# A minibinder for a TetR-type protein

The target is an HTH TetR-type domain-containing protein from Actinomycetes: MVRWQPGTRERLQAVALQLFTSEGYDATTVARIAAEAEVTERTFFRHFADKPEVLFAGQEGFLGMFSDAVRSAPDGTAPFALVRLALEGSVGFFPEERRAWSRARQVVIDATPALGERELGKLATLTARLGELLRERGVAEPTATMAAETAVTVFHLAFAQWIAPDEARPFRTLVHERLDALTAMVRSAG

The starting binder has 63 residues: MSRRESRRERRERRILERAAERVALFLEAFGLSPSSLTPEQREFLMSLFVFRARLVDRLRRRR

Folding the sequences together gives this model.
Amino acid sequence: MVRWQPGTRERLQAVALQLFTSEGYDATTVARIAAEAEVTERTFFRHFADKPEVLFAGQEGFLGMFSDAVRSAPDGTAPFALVRLALEGSVGFFPEERRAWSRARQVVIDATPALGERELGKLATLTARLGELLRERGVAEPTATMAAETAVTVFHLAFAQWIAPDEARPFRTLVHERLDALTAMVRSAG
Amino acid sequence: MSRRESRRERRERRILERAAERVALFLEAFGLSPSSLTPEQREFLMSLFVFRARLVDRLRRRR
Repeated sequence: MVRWQPGTRERLQAVALQLFTSEGYDATTVARIAAEAEVTERTFFRHFADKPEVLFAGQEGFLGMFSDAVRSAPDGTAPFALVRLALEGSVGFFPEERRAWSRARQVVIDATPALGERELGKLATLTARLGELLRERGVAEPTATMAAETAVTVFHLAFAQWIAPDEARPFRTLVHERLDALTAMVRSAG
Repeated sequence: MSRRESRRERRERRILERAAERVALFLEAFGLSPSSLTPEQREFLMSLFVFRARLVDRLRRRR
């Protein structure tokens, strides 16, 4: 028995976003999504805990990219250098092919207060998890908290710019511009 | 001339105040002095934390 296939999760995400866009988020049911994707509701719930999660899938993989970059740093790496590594770890998660989907996704989230709240919660979870990792690496408070907040805020600002209607630059470029600005501050102080 | 601060103006002031508090914490956390930053660097840092403060404010508001 094959309970998982390559592409089912992605097909559910694509179908869900299409229905949210054409029929409205609130009007779209899990049953409707499953039927359009030609799977059962049980299959839908195997991939996503609830309807909103179809728009937020991949968080563990994304957190893993942040974490792996930080964990691979040499012992004694300065907190700001860990911020840079976390952000650079995120760059590969947003290739150009993902931009169109990300734009359409954000329109749905922005139109739906409950989804906006979930997005903020996901960012808060990411921030808390990164702060924990920094503390495990020996970074003291308040620096661990501020480093994590800075990293996630830069990511979110770069992402918001990346999906803006007139933006054509790669996500990597937008992240690096902000990292370079932060690096310049640290060097001028030193 | 506005003698009274509107509801929108009060909200903007609170957002800016919260962002400034996060900027101060950032400077402390990374051992930076306000005087060591250029106006452009201060503006960038402020815009970073204003971005976050606006999102949180928008989501906390009832429609």

The site is a largely helical surface of the target, with nonpolar side chains such as F80, M146, L157, L182 and M185 alongside polar T143, E149, T153 and H156. The binder meets it with two helices and their connecting loop. Below, residues numbered up to 63 are the binder's, and higher numbers are the target's.

All structures and changes in binding here are a computer model's predictions, not measurements. Each candidate is made from, and compared with, the best design so far.

## The end of helix 1 and nearby contacts

What does F30H do at the end of helix 1? It is predicted to weaken binding greatly. F30 rests against the target's F80 and A147, whereas histidine only grazes F80, V186 and A189, and the binder shifts. A smaller, polar ring probably suits this nonpolar patch poorly.

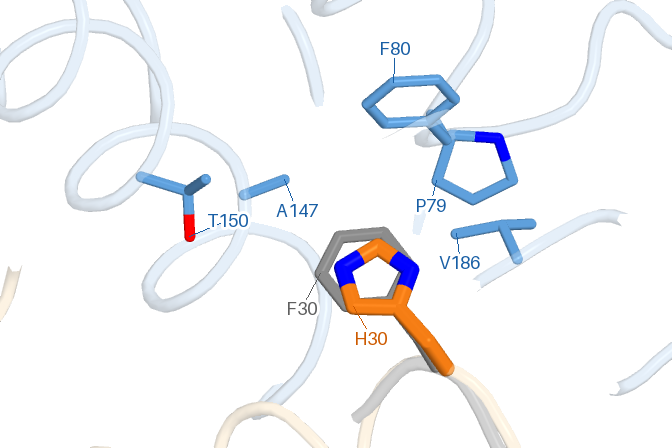
F30H near the target's F80, A147 and V186, with the old side chain in gray, the new one in orange and target residues in blue. Here and below, any dashes link polar atoms that lie close in one sampled model; the discussion ignores those that don't recur across predictions.

How do R22V, Q41L and R52Q fare together? The predicted effect is strongly negative. Beforehand, R22 forms a salt bridge with E149, Q41 lies against M185 and R52 brushes T153. The candidate cannot be placed reliably, so its contacts are unknown. Removing positive charge near E149 may contribute.

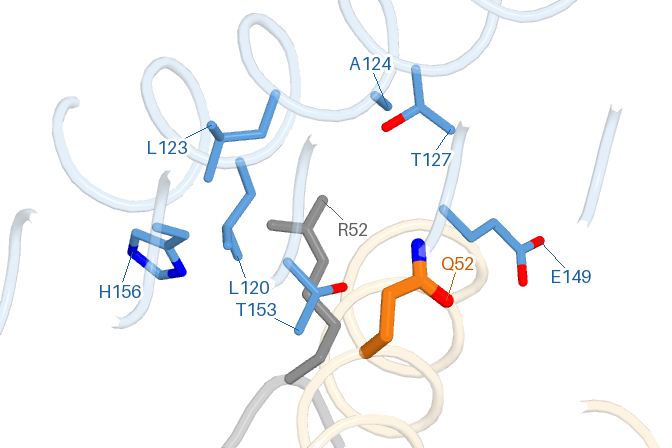
R52Q with the target's E149, T153 and H156.

What about F30R with F51L and R52H? This candidate is less likely to bind, by the model. R30 keeps F80 and hydrogen bonds to the M185 backbone, but gives up A147. L51 scarcely reaches L157, where F51 covered H156, L157 and A160. H52 settles against T153, H156 and L157, hydrogen bonding to H156. The binder moves, and the new polar contacts apparently fail to make up for the lost aromatic packing.

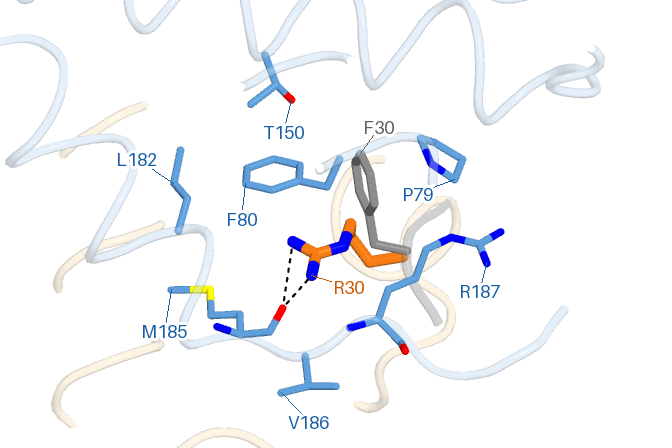
F30R with the target's F80, M185 and V186.

What happens with A29L? Predicted binding falls sharply. A29 sits against T143 and M146, and its backbone hydrogen bonds to T143. Leucine keeps the packing and adds P142, but the hydrogen bond is gone. A small side chain may be what lets helix 1 approach closely enough to form it.

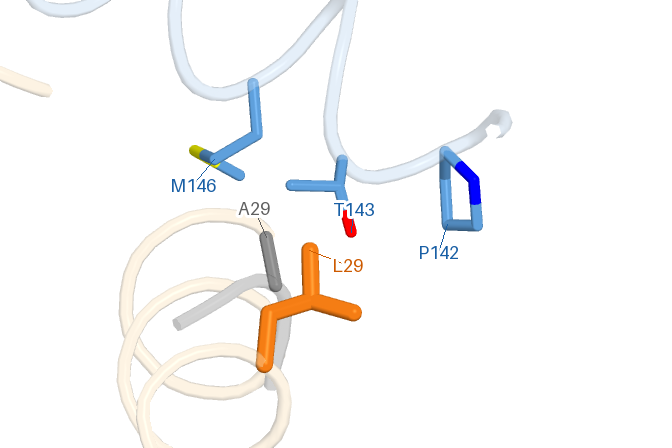
A29L with the target's P142, T143 and M146.

## Across both helices

What follows from L25V, R52L and R60E? The model makes binding much less likely. V25 retains M146 and adds P142, L52 leans on E149 instead of skimming T153, and position 60 has no lasting contact either way. Helix 1 also loses packing at T150, M146 and A147 through F26, A29 and F30 respectively. That loosening may matter, though no single mutation can be blamed.

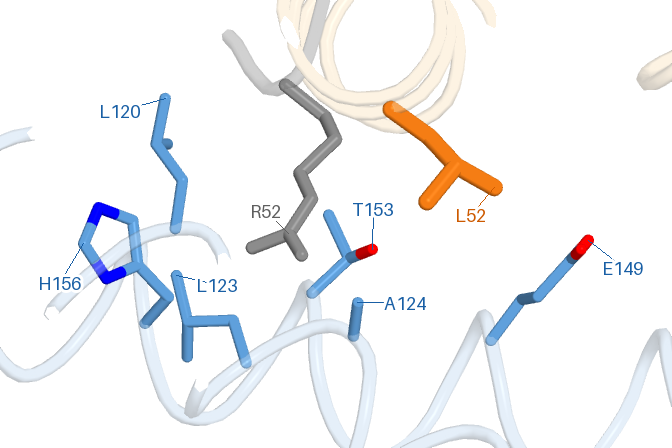
R52L with the target's E149, T153 and H156.

How does the binder respond to A29M, L48V and F51W? They are predicted to weaken binding severely. The original residues sit against T143 and M146 (A29), T153 and V154 (L48), and H156, L157 and A160 (F51). No dependable bound structure emerges for the candidate. Methionine may crowd position 29, as leucine seems to, but the other mutations could matter as much.

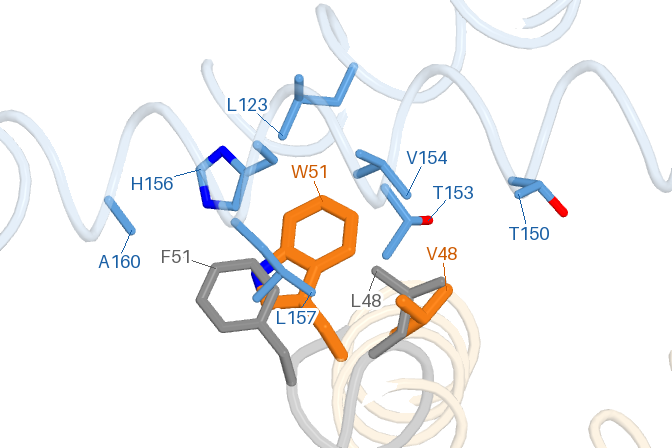
F51W and L48V with the target's T153, V154, H156 and L157.

And L25M with Q41Y and F44E? The predicted effect is large and negative. L25 normally touches M146 and Q41 touches M185, while F44 spreads across R178, A181, L182 and M185. The model finds no convincing placement afterwards. Putting a charge on that mostly nonpolar surface is a plausible cause, although F44E is not tested alone.

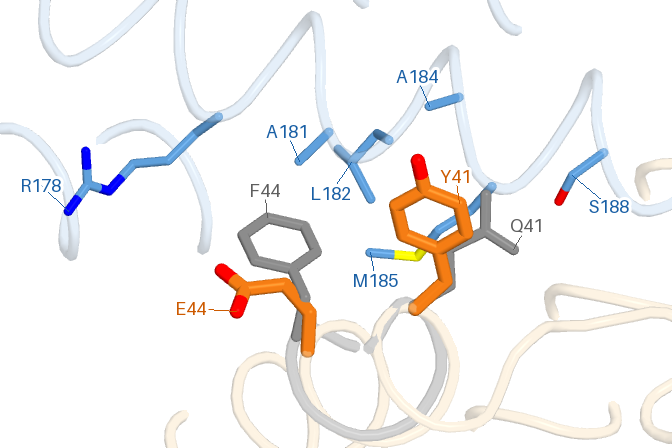
F44E and Q41Y with the target's R178, A181, L182 and M185.

## The middle of helix 2

What does F51H do? It is predicted to strengthen binding, and this candidate becomes the best design so far. Phenylalanine lies against H156, L157 and A160. Histidine keeps L157 and hydrogen bonds to H156, while neighboring R52 comes to rest on T153. A polar side chain may be a better match beside the target's own histidine.

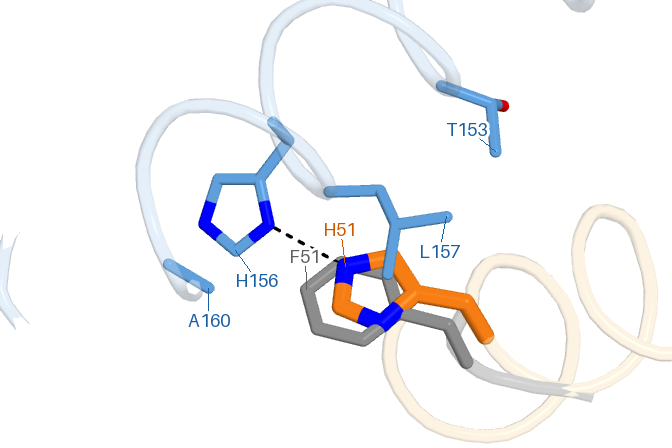
F51H with the target's H156, L157 and A160.

What comes of L48F, one helical turn away? Binding is less likely, by the model. Phenylalanine keeps leucine's contacts with T153 and V154 and also reaches T150, L157 and L182. However, A29 loses touch with P142, and R52 with T153. The larger ring may nudge the rest of the binder out of place.

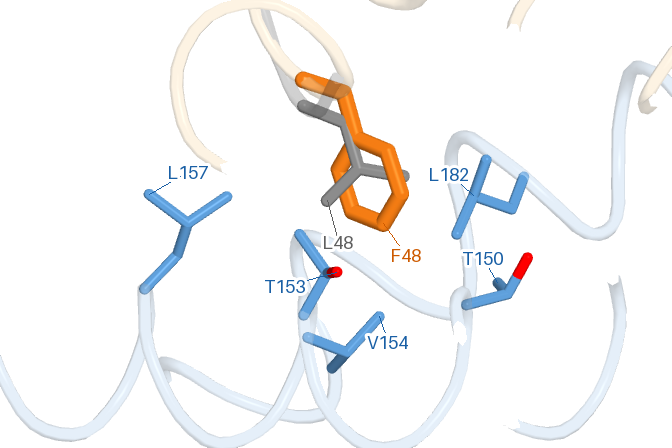
L48F with the target's T150, T153, V154, L157 and L182.

How do F44Y, L48Y and L55Q perform? Predicted binding is far weaker. They replace nonpolar residues that cover the R178 to M185 patch (F44), T153 and V154 (L48), and L120 and H156 (L55). The resulting arrangement is too uncertain to read contacts from. Each mutation adds a polar group, which could be costly to bury.

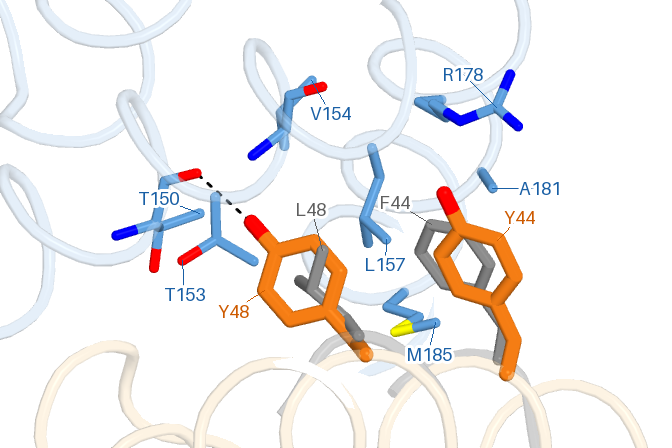
L48Y and F44Y with the target's T153, V154, R178 and M185.

What about L48I? Predicted binding is essentially unchanged, and L48 stays. Isoleucine holds the same T153 and V154 contacts and adds L157, while H51 takes up a contact with T153 and R52 drops one. With the phenylalanine result, this suggests that the position suits an aliphatic side chain of about leucine's size.

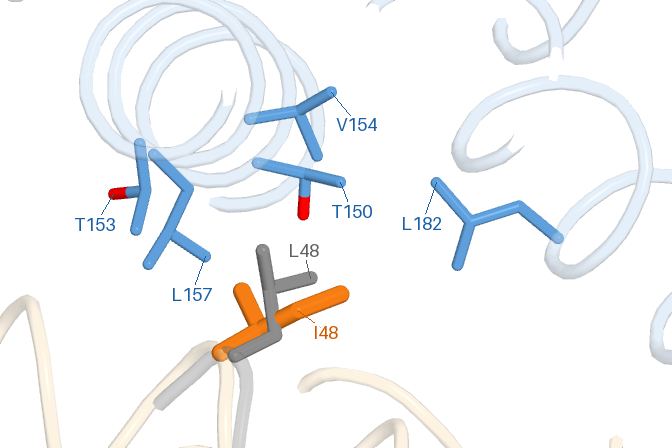
L48I with the target's T153, V154 and L157.

## The loop and its flanking helices

What is the effect of F26Y, L32M and L37P? The candidate is much less likely to bind, by the model. Y26 touches T150 and L182 just as F26 does, and M32 adds M185 to leucine's contact with A189. P37, unlike L37, has no steady hold on M185. Proline may distort the loop, or tyrosine's hydroxyl may be awkward to bury, but the candidate cannot separate these explanations.

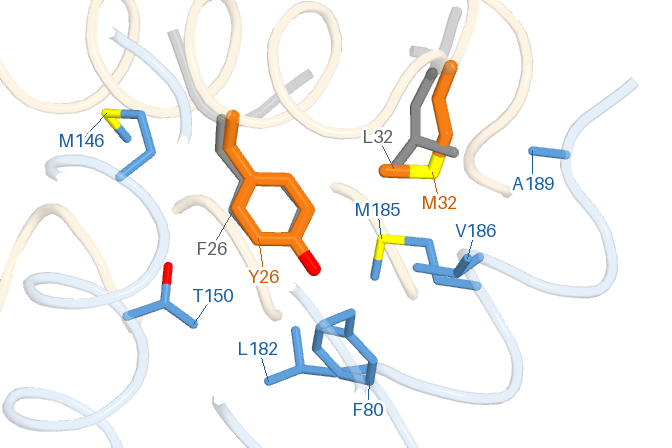
F26Y and L32M with the target's T150, L182, M185 and A189.

How do R4S, L32V and R62S play out? The predicted effect is positive, and all three join F51H in the best design so far. V32 keeps leucine's contact with A189 and adds V186, while nearby F30 gains P79 and A29 loses P142. Position 4 stays clear of the target, and position 62 touches E117 before and after. Compact valine may seat the loop better, though the credit belongs to the set.

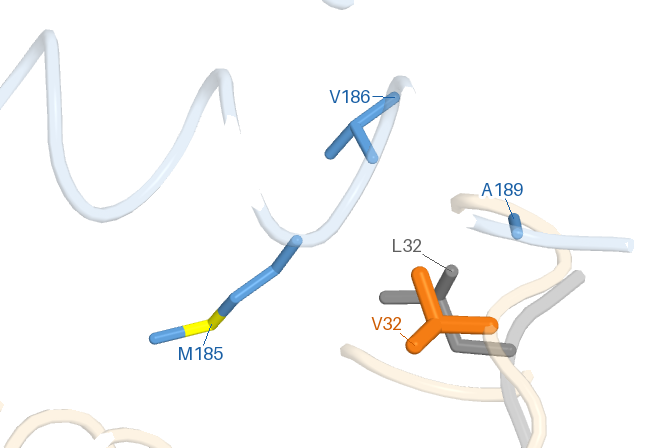
L32V with the target's M185, V186 and A189.

What do F26R, L45F and L59K bring? They are predicted to weaken binding substantially. F26, L45 and L59 lie against L182, M185 and L120 respectively, and the model cannot settle on a position for the candidate. Two of these nonpolar contacts are offered a charged side chain and the third a bulkier one, and any of those could be disruptive.

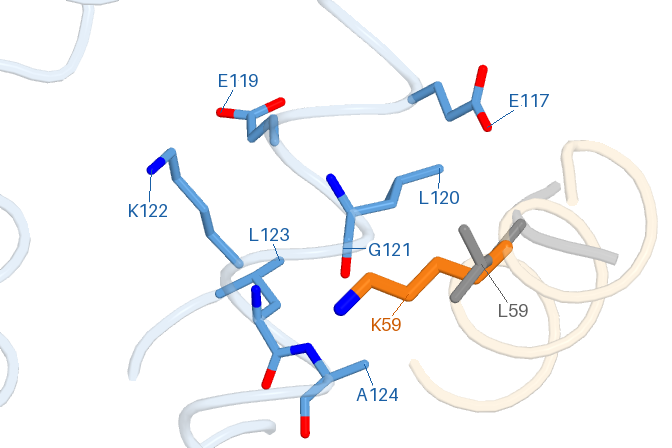
L59K, laid onto the earlier design's pose, with the target's E117, L120 and L123.

## Around the target's M146 to L157

What happens with H51K? The model sees little difference in binding, so H51 is retained. Lysine still lies along L157 but makes no hydrogen bond to H156. R52 trades its contact with E149, a salt bridge in the best design so far, for a hydrogen bond to T153. The bond to H156 therefore looks dispensable, and the earlier gain may reflect polarity at position 51 more generally.

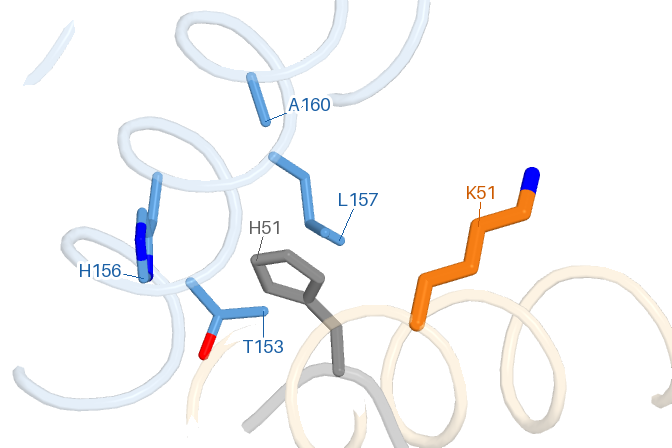
H51K with the target's H156 and L157.

How does R52K fare? It is predicted to weaken binding. Arginine lies against E149 and T153 and forms the salt bridge, whereas lysine only skims both. Positive charge alone seems insufficient. Arginine's longer reach and broad, hydrogen-bonding tip may let it engage either partner.

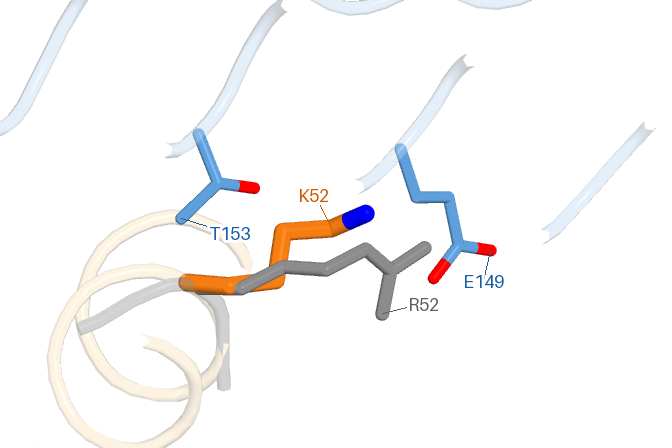
R52K with the target's E149 and T153.

What does F26L do? The predicted effect is strongly negative. F26 rests on L182, but leucine meets M146 instead, and R52 loses T153. Leucine is also nonpolar, so the size and flat shape of the ring probably matter for reaching L182.

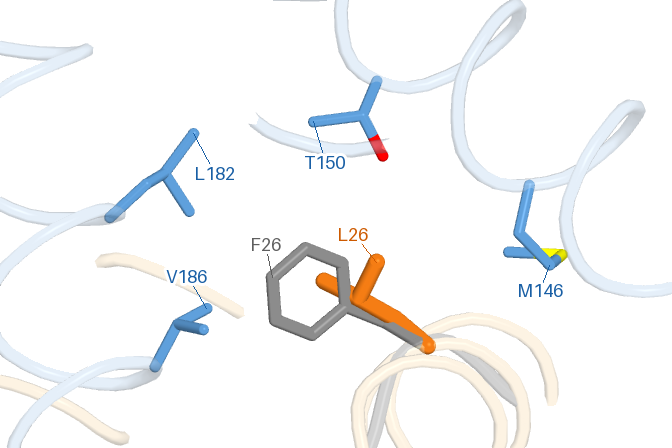
F26L with the target's M146, T150 and L182.

## The whole interface

The best design overall carries R4S, L32V, F51H and R62S. It has a confidently modelled interface and is predicted to bind far better than the starting binder.

Its sequence is: MSRSESRRERRERRILERAAERVALFLEAFGVSPSSLTPEQREFLMSLFVHRARLVDRLRRSR

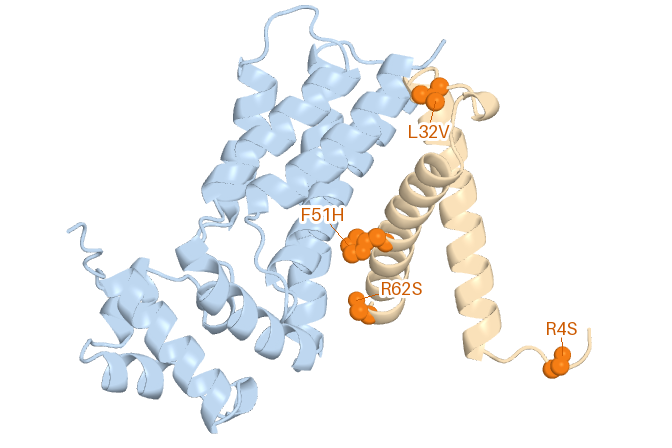
The final complex, with the target in pale blue, the binder in pale orange and side chains that differ from the start as orange spheres.

On helix 1, the predictions favor phenylalanine at 26 against the target's L182, phenylalanine at 30 against P79, F80 and A147, and a small alanine at 29 whose backbone can bond to T143. On helix 2, they favor leucine or isoleucine at 48 over T153 and V154, histidine or lysine at 51 beside L157, and arginine at 52 near E149 and T153.

Support elsewhere comes only from combined mutations. It points toward valine at 32 against V186 and A189, and toward keeping the R22 salt bridge to E149, the packing of L37, F44 and L45 around M185, and L55 and L59 on L120.

The predictions argue against extra bulk at 29 or 48, a smaller side chain at 26, a polar one at 30, and lysine at 52. Overall, they favor closely fitted nonpolar side chains on the target's nonpolar patches, with polar partners for the stretch from E149 to H156.